Mutations in an antibody Fv against a putative phage-associated protein

The target is a putative phage-associated protein from Propionibacteriaceae, possibly just one domain of it. The binder is an antibody Fv, with its heavy chain (HC) and light chain (LC) each numbered sequentially.

Target: MVTPRDVADYIAGTGFTLTGEMQLQKLLYYVQAWSLAWDGSPVFDESIEAWTDGPVLRSIRHVDLTSLGHHVPTDLTQSQRATVDAVLRHYGNHGGKYLSGVTHGEKPWRQARQGLAADEPGSTPIDPATMMREYSTQAAQGRGPTRRATFTAADHDRADLLHRGARISRQWSRAMALLAR

Starting Fv: VH: EVQLQESGPSLVKPSQTLSLTCSVTGDVNNGYSMSWIRKFPGNKLEYMGYIKGDGEIHYHPSLKSRISITRDTSKNQYYLQLNSVTTEDTATYYCARGLFDYWGQGTSVTVSS VL: DIVLTQSPATLSVTPGDSVSLSCRASQSIDRRLHWYQQKSHESPRLLIKYASLLESGIPSRFSGSGSGTDFTLSINSVETEDFGMYFCQQDYQKTPTFGGGTKLEIK

Folding the sequences together gives this model.
């Protein structure tokens, strides 16, 4: 099972420089958000809470950014890695304060903050179903990140070797892999 | 998709300064580190140095006294300067981003009288 | 400095053969070992990161294994486009280093 720390270690391992904990928290939020929108499943199981300054993962609180990337996990799937890459491309040029502001304008955080003053402390879990709906809607409107095609023999074909011909943009270099077909 | 392209002179005289530019187009993201790597005749690869997204710089210790890496984020360009070159600096020079997942095409530099 | 020793220096194979290329580090580097391919007149291409993570767009006939000091790149059923140079690289230390390379050539 992949943890938020595992994803953070992977991010640091890409050569991307994190500017602070707030940025990391929001990038991890968007990794989960877009995994729900694109794949219908979370990357990690930890609940994300709606704090005053945006979505927060408790396990990432007070993380030493210099400790990240020493142990890079090998159990992220290719689709999960592609999602991280897309999130970094789209959100990674922005600092944590900017990204916090973006989350404040989106339904998942706002719904979890219902009934609270703007500066009032709170820790209500953000609803994954609301996340899935919000970011699927953004995708349908042409907003948000785009993910490269990740069609490989790994996640989509591991139970059916004969379905290889069903995918057009295979990054599989075997010439005429279905020659017998 | 991001594209990297090195440019600069192909011939430099000994004792002069080699100056190269890495231009970035496409999915520009200044948060990633940019490294300079060279390949000598005989297929030996050598890391030279990097500049991180926050501007922190690192140089290979053997080059530290004569190398300078800088960038201009408004132009999406990264620069390499190598002072006091000798014929042993003859190589193909690359820029590479992040975990070297994107490389430029390389530029061949000969140091000769 | 961490020295990476690649073996063999040259490997001559027929298309369809399966091969293994070795990279040995002079000290433990955990899984911080990456594999690159460089064909004639091309730039290096990242194949495998962190010993075993296949890069997006790389054919599944490539795989990597190992941790600590001994690492292997495997190619299952070599294709004609696979011939070229293969390099390992570590970033366990702040100064990355590369192996000397293995030339995969047709025989």
């Amino acid at each position: 099972m992949v943890t938020p720390r595992d994803v953070a270690d992977y991010i640091a391992g890409t050569g991307f420089t994190l500017t602070g904990e707030m940025q990391l928290q929001k990038l991890l939020y968007y990794v989960q958000a877009w995994s729900l929108a694109w794949d219908g499943s979370p990357v990690f199981d930890e609940s994300i809470e709606a704090w005053t300054d945006g979505p927060v993962l408790r396990s990432i609180r007070h993380v030493d950014l210099t400790s990240l990337g020493h142990h890079v996990p090998t159990d992220l799937t290719q689709s999960q890695r592609a999602t991280v890459d897309a999130v970094l491309r789209h959100y990674g040029n922005h600092g944590g304060k900017y990204l916090s502001g973006v989350t404040h304008g989106e339904k998942p955080w706002r719904q979890a903050r219902q009934g609270l003053a703007a500066d009032e402390p709170g820790s209500t879990p953000i609803d994954p179903a609301t996340m899935m709906r919000e970011y699927s809607t953004q995708a349908a409107q042409g907003r948000g990140p785009t993910r490269r095609a990740t069609f490989t023999a790994a996640d989509h074909d591991r139970a059916d070797l004969l379905h290889r011909g069903a995918r057009i943009s295979r990054q599989w270099s075997r010439a005429m892999a279905l020659l017998a077909r | 998709e991001v594209q990297l392209q090195e440019s600069g002179p192909s011939l430099v005289k000994p004792s002069q300064t080699l100056s190269l530019t890495c231009s970035v187009t496409g999915d520009v993201n200044n948060g990633y580190s940019m490294s300079w790597i060279r390949k000598f005749p005989g297929n030996k690869l050598e890391y030279m140095g990097y500049i991180k997204g926050d501007g922190e710089i690192h140089y290979h210790p053997s080059l530290k006294s004569r190398i300078s890496i800088t960038r201009d984020t408004s132009k999406n360009q990264y620069y390499l300067q190598l002072n006091s070159v000798t014929t042993e600096d003859t190589a193909t020079y690359y820029c590479a981003r992040g975990l070297f997942d994107y490389w430029g095409q390389g530029t061949s530099v000969t140091v000769s009288s | 400095d961490i020295v990476l020793t690649q073996s063999p220096a040259t490997l001559s194979v027929t298309p369809g053969d399966s091969v293994s290329l070795s990279c040995r580090a002079s000290q433990s580097i955990d899984r911080r070992l990456h594999w690159y391919q460089q064909k004639s007149h091309e730039s290096p291409r990242l194949l495998i990161k962190y010993a075993s993570l296949l890069e997006s767009g790389i054919p599944s006939r490539f795989s990597g294994s190992g941790s600590g000091t001994d690492f292997t790149l495997s190619i299952n059923s070599v294709e004609t486009e696979d011939f070229g140079m293969y390099f390992c690289q570590q970033d366990y230390q702040k100064t990355p280093t590369f192996g000397g390379g293995t030339k995969l050539e047709i025989k």

The site combines helices and loops. It includes the target's Tyr10 to Thr19 stretch, a loop from Gly69 to Thr74, a helical face running from Gln78 toward Asn93, and Arg148. All structures and binding outcomes here are computed predictions, not measurements. Each variant is built on the baseline, the best design up to that point, and compared with it.

1. LC L53I changes a CDR-L2 leucine that rests against target Thr74 and Arg81. Predicted binding falls far below the baseline's. Isoleucine keeps Arg81 but loses Thr74, while LC Lys49 stops packing against target Tyr10 and the LC Leu54 backbone loses its hydrogen bond to Arg81. Branching at the beta carbon probably fits this spot poorly.

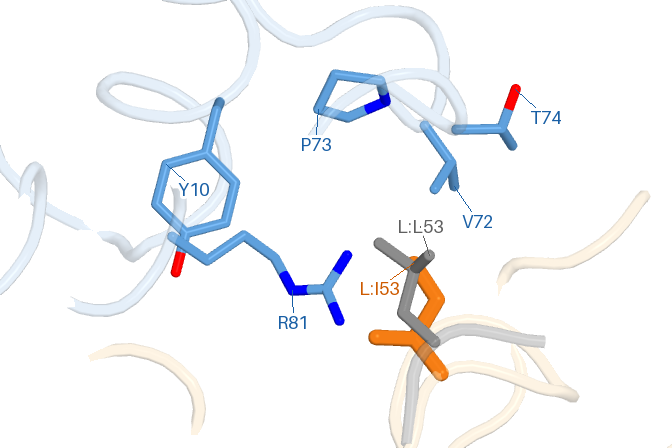
LC L53I beside target Tyr10, Thr74 and Arg81, with the old side chain gray, the new one orange and target residues blue. In every panel, a dashed line is a polar contact in that particular model; some don't hold up in repeat predictions, and the text doesn't count them.

2. LC L53V puts a shorter residue in place of the same leucine, between target Thr74 and Arg81. This variant is predicted to bind much less avidly than the baseline. Valine makes no lasting contact, the pose shifts, and interactions are lost in both chains. Both beta-branched replacements do badly, suggesting that leucine's reach and shape matter beyond its hydrophobicity.

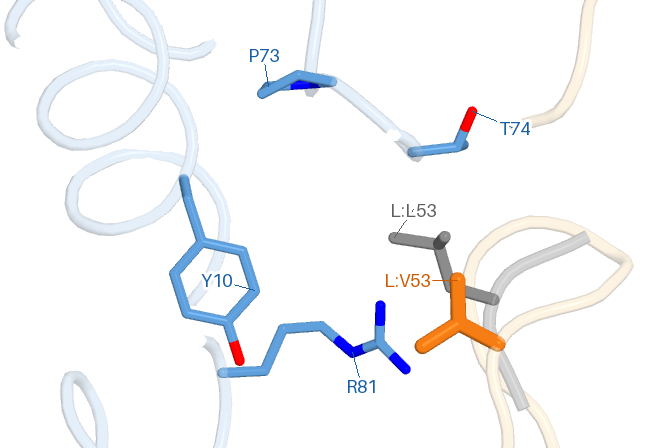
LC L53V with target Tyr10, Thr74 and Arg81.

3. HC G98R adds a long, charged side chain to CDR-H3, where glycine just grazes target Thr14 and Gly15. With it, the Fv is expected to bind far less avidly. Arginine only brushes Thr14. The contacts do not explain so large a drop, though room may be scarce beside the backbone hydrogen bond from HC Leu99 to target Thr14.

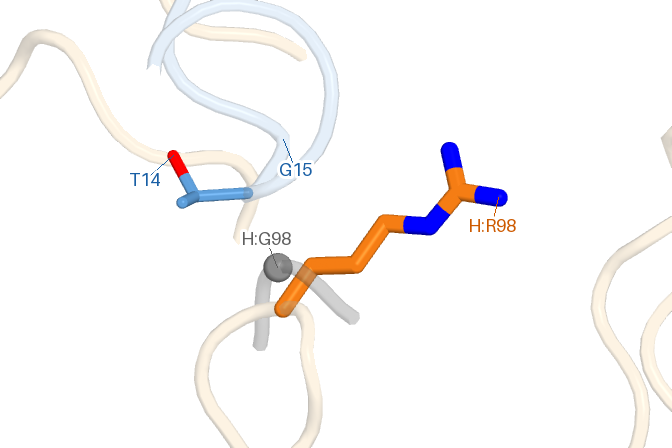
HC G98R near target Thr14 and Gly15.

4. LC R31G removes a CDR-L1 side chain that lies against target Thr74. The modelled complex shows impaired binding. Glycine has no persistent contact, and a salt bridge gained between LC Lys49 and target Asp85 does not make up the difference. Arginine's length is probably what lets this position reach the target loop.

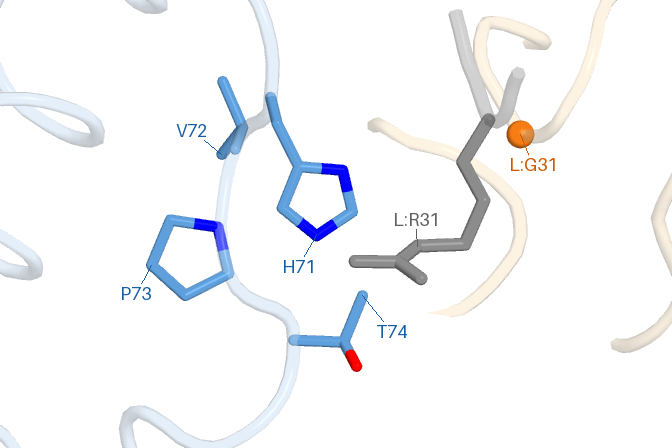
LC R31G beside the target loop from His71 to Thr74.

5. HC F100L alters a CDR-H3 phenylalanine that has no stable contact with the target. The mutation strengthens the predicted association and is carried into the baseline. Leucine makes no stable contact either, so the interface offers no explanation. A smaller hydrophobic residue might help CDR-H3 settle within the Fv.

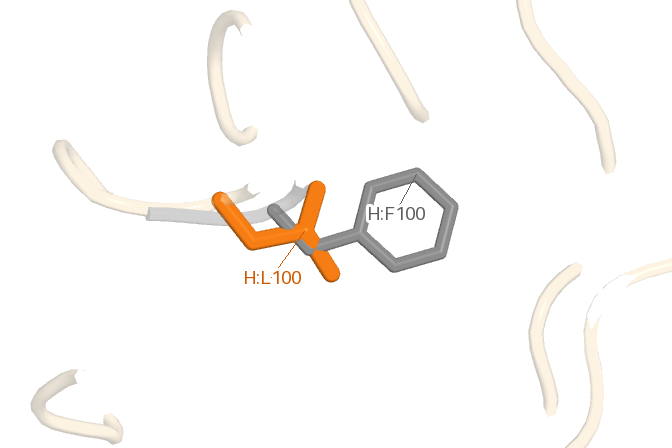
HC F100L, with no target residue close enough to draw.

6. LC K49M replaces a framework lysine that hydrogen-bonds to target Tyr10, leans on it, and forms a salt bridge with Asp85, all close to the like charge of Arg81. Computed binding trails the baseline's by a wide margin. Methionine only skims Tyr10 and Arg81, and the pose moves. The amino group's polar interactions appear to outweigh any repulsion from Arg81.

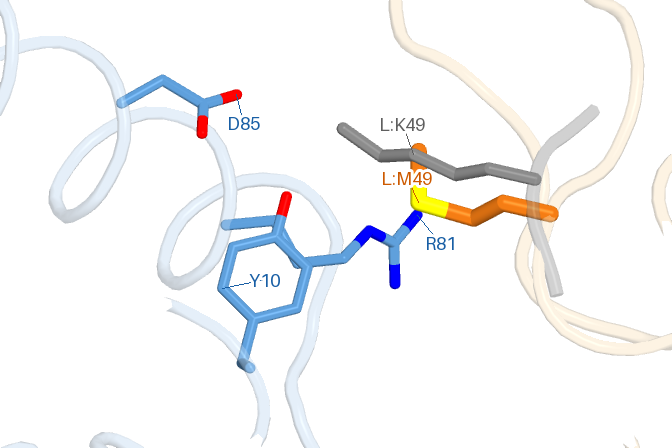
LC K49M among target Tyr10, Arg81 and Asp85.

7. HC G53K mutates a CDR-H2 glycine in glancing contact with target Thr17. The variant is expected to bind far less avidly than the baseline. Lysine does lie against Thr17, so the contacts leave the loss unexplained. The loop may depend on glycine's small size or backbone freedom.

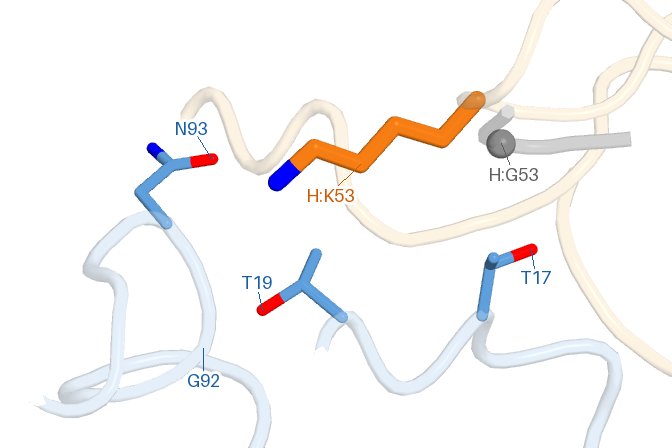
HC G53K with target Thr17, Thr19, Gly92 and Asn93.

8. LC D91N neutralizes a CDR-L3 aspartate that makes no sustained target contact. The Fv is now predicted to bind more avidly, and Asn91 joins HC Leu100 in the baseline. Asparagine also stays clear of the target, so the benefit is presumably indirect, perhaps from removing an awkward charge while preserving shape.

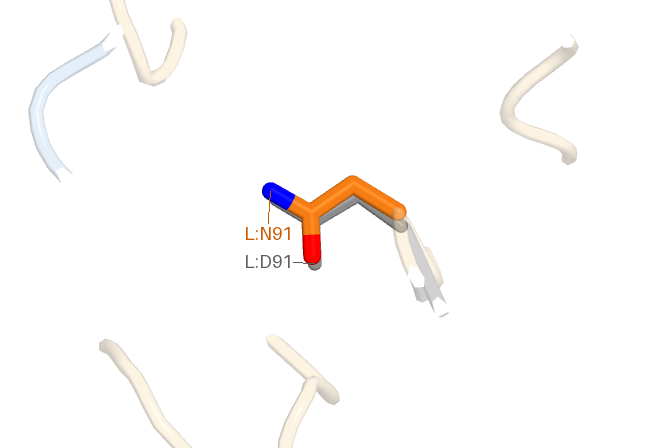
LC D91N, with no target residue near enough to show.

9. LC E55S shortens a CDR-L2 glutamate that lightly brushes target Gln78 and Arg148. Modelled binding is essentially unchanged, and the baseline keeps glutamate. Serine still grazes Gln78. The LC Leu54 backbone loses a hydrogen bond to target Gln78, while that of HC Val28 gains one to Asn93. The acid seems to contribute little, despite the nearby arginine.

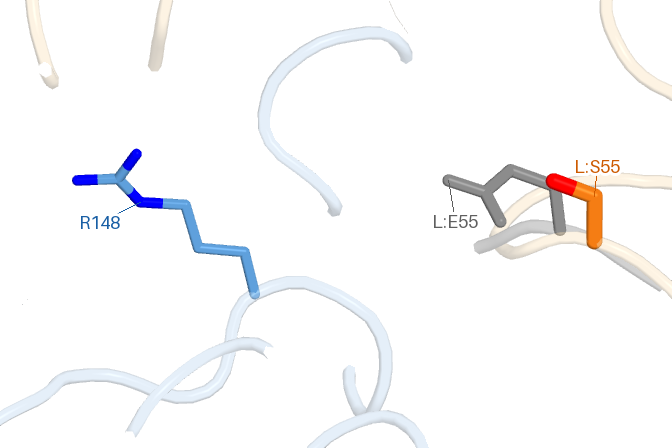
LC E55S near target Arg148.

10. HC Y32Q exchanges a CDR-H1 tyrosine that sits against target Phe16 and Leu88. The predicted association weakens. Glutamine still meets Phe16 and hydrogen-bonds to its backbone and to Thr14, but Leu88 is lost. Neighboring contacts rearrange, and the backbone bond between HC Ser33 and target Gly15 disappears. New hydrogen bonds seem a poor trade for a large ring on this hydrophobic patch.

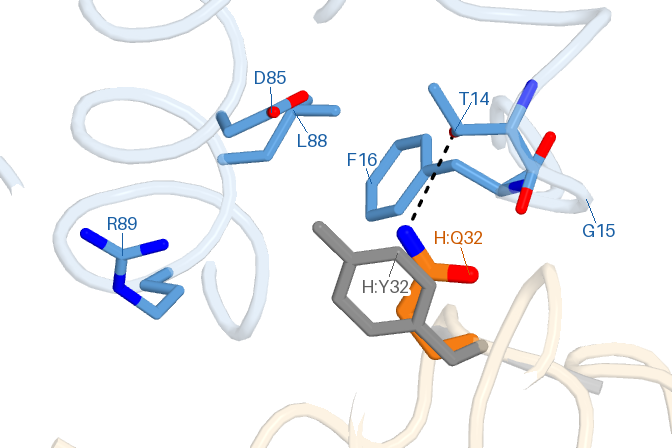
HC Y32Q with target Thr14, Gly15, Phe16 and Leu88.

11. LC D30Y changes a CDR-L1 aspartate that only just reaches target His70. Predicted binding resembles the baseline's, and the mutation is not kept. Tyrosine finds no lasting partner, which suggests a peripheral position with room for bulk but little use for it.

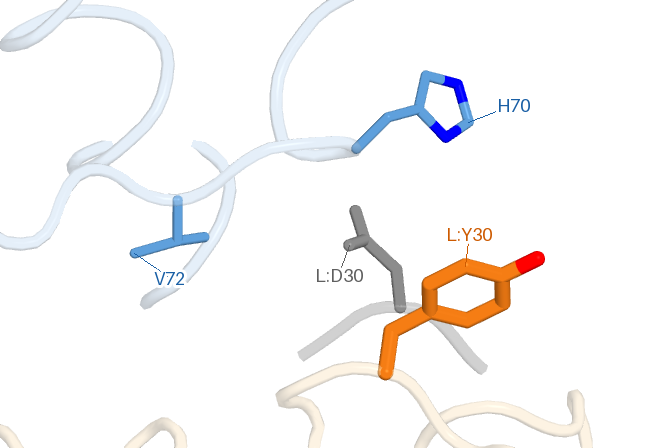
LC D30Y near target His70 and Val72.

12. HC G98P returns to the CDR-H3 glycine that skims target Thr14 and Gly15. The variant is predicted to bind much less avidly than the baseline. The pose changes, leaving proline faintly touching target Asn93. HC Tyr32 and Ser33 now engage Asn93 in place of HC Asn29 and Asn30. Taken with the arginine variant, this suggests a need for glycine's compactness or flexibility.

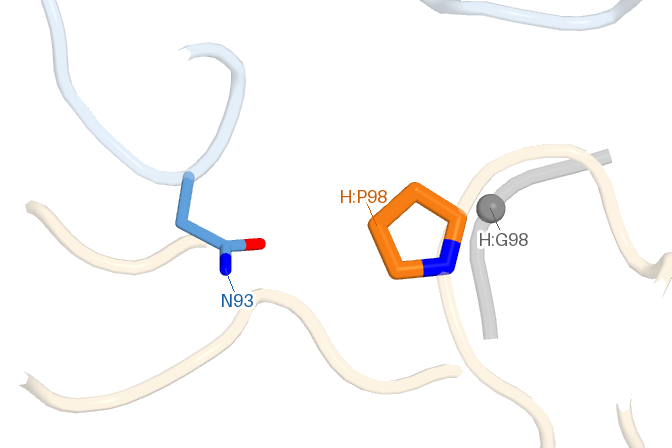
HC G98P near target Asn93, with the old binder superposed on the new pose.

13. HC G31R gives a side chain to a CDR-H1 position that engages target Thr17 through a backbone-to-backbone hydrogen bond. With it, the Fv is predicted to bind more avidly, and the mutation enters the baseline. Arginine preserves that bond, adds another to the Thr17 backbone, and lies along Phe16, Thr17 and Thr19. Elsewhere, HC Tyr32 gains contact with target Thr14, and some backbone hydrogen bonds come and go. A long side chain with a polar tip appears well suited to covering this loop.

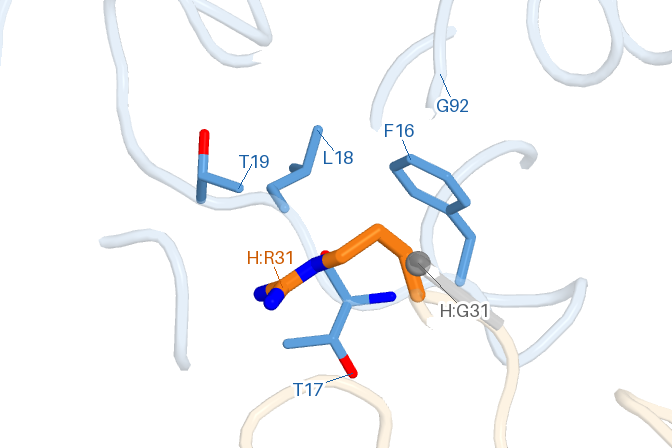
HC G31R alongside target Phe16, Thr17 and Thr19.

14. HC Y32H puts a smaller ring where tyrosine now contacts target Thr14 and Phe16. The computed complex shows severely impaired binding. Histidine retains only Phe16. Polar contacts appear at target Arg89 and Asp85, but LC Glu55 nears Asp85's like charge, and contacts with Asn93 and Thr74 are lost. As with glutamine, a smaller, more polar residue seems unable to fill tyrosine's place.

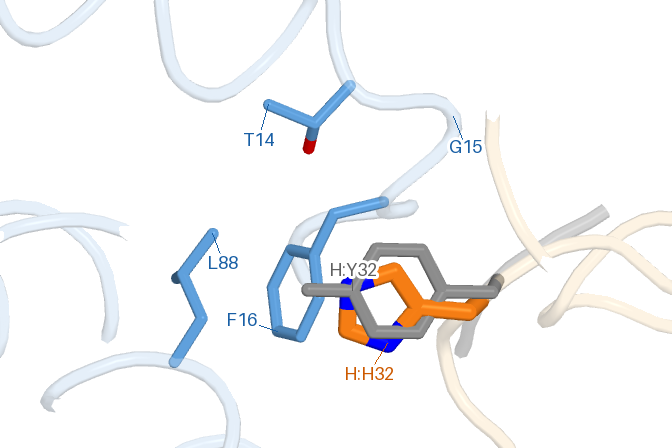
HC Y32H with target Thr14, Phe16 and Leu88.

15. LC Y50L replaces a CDR-L2 tyrosine that lies against target Gly13 and Val72 and hydrogen-bonds to the Gly13 backbone. The predicted association is greatly weakened. Leucine holds only Val72, and despite some gains elsewhere, contacts with target Thr14, Thr74 and Arg148 go too. Tyrosine probably bridges two target segments, though the roles of its ring and hydroxyl cannot be separated here.

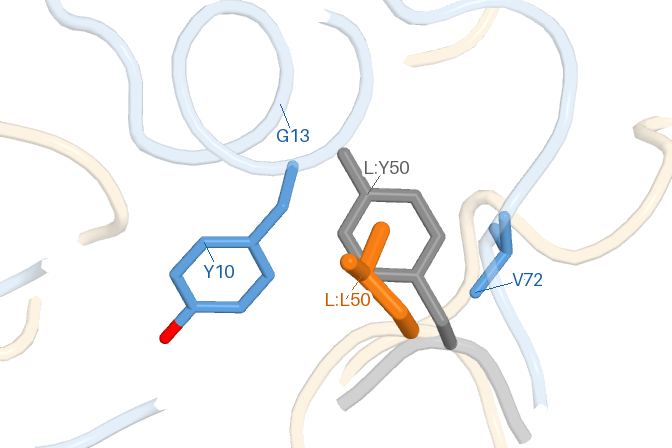
LC Y50L among target Tyr10, Gly13 and Val72.

16. HC R31V swaps out the arginine that covers target Phe16, Thr17 and Thr19 and bonds to the Thr17 backbone. Predicted binding lags far behind the baseline's, so arginine stays. No reliable pose emerges, leaving valine's contacts unknown. Since glycine supports a complex here, valine's branching may be a problem in addition to its short reach.

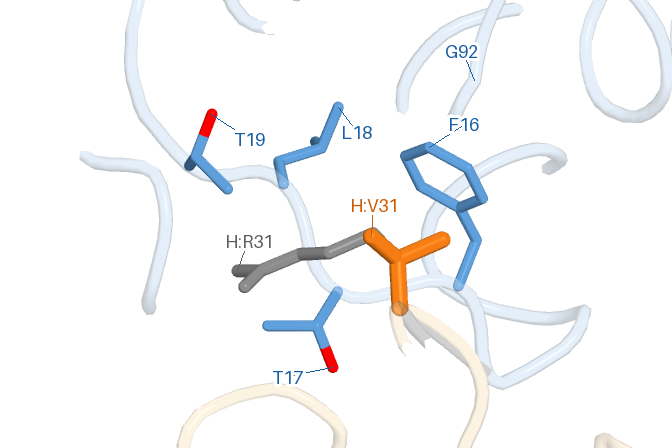
HC R31V with target Phe16, Thr17 and Thr19.

The best design carries HC G31R + HC F100L + LC D91N. It is predicted to bind far better than the starting Fv, and its interface is modelled with confidence.

Final Fv: VH: EVQLQESGPSLVKPSQTLSLTCSVTGDVNNRYSMSWIRKFPGNKLEYMGYIKGDGEIHYHPSLKSRISITRDTSKNQYYLQLNSVTTEDTATYYCARGLLDYWGQGTSVTVSS VL: DIVLTQSPATLSVTPGDSVSLSCRASQSIDRRLHWYQQKSHESPRLLIKYASLLESGIPSRFSGSGSGTDFTLSINSVETEDFGMYFCQQNYQKTPTFGGGTKLEIK

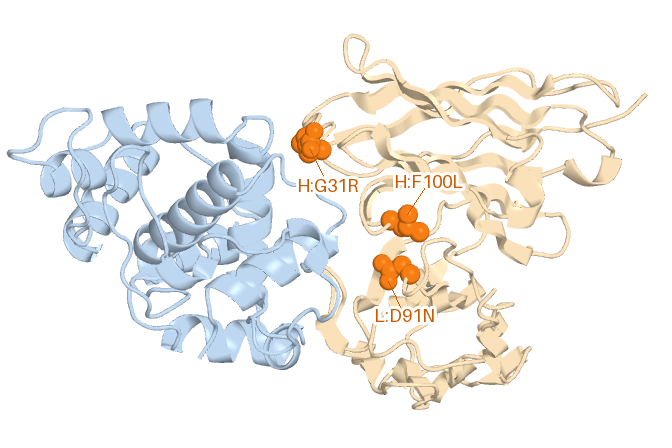
The final complex, with the target pale blue, the binder pale orange and side chains that differ from the start as orange spheres.

For this target, the predictions favor an HC that hydrogen-bonds to the target backbone from Thr14 to Thr17, through HC positions 31, 33 and 99. They favor a long arginine at HC 31 along target Phe16, Thr17 and Thr19, and tyrosine's large ring at HC 32 against Thr14 and Phe16. In the LC, they favor Lys49 for its polar contact with target Tyr10, Tyr50 spanning Gly13 and Val72, Leu53 between Thr74 and Arg81, and Arg31 reaching Thr74.

Away from direct contact, leucine at HC 100 and neutral asparagine at LC 91 are preferred, while LC 30 and 55 tolerate the replacements tried. The predictions argue against replacing HC Gly53 or Gly98, placing beta-branched residues at LC 53 or HC 31, shrinking either interface tyrosine, and stripping the basic groups from LC 31 or 49.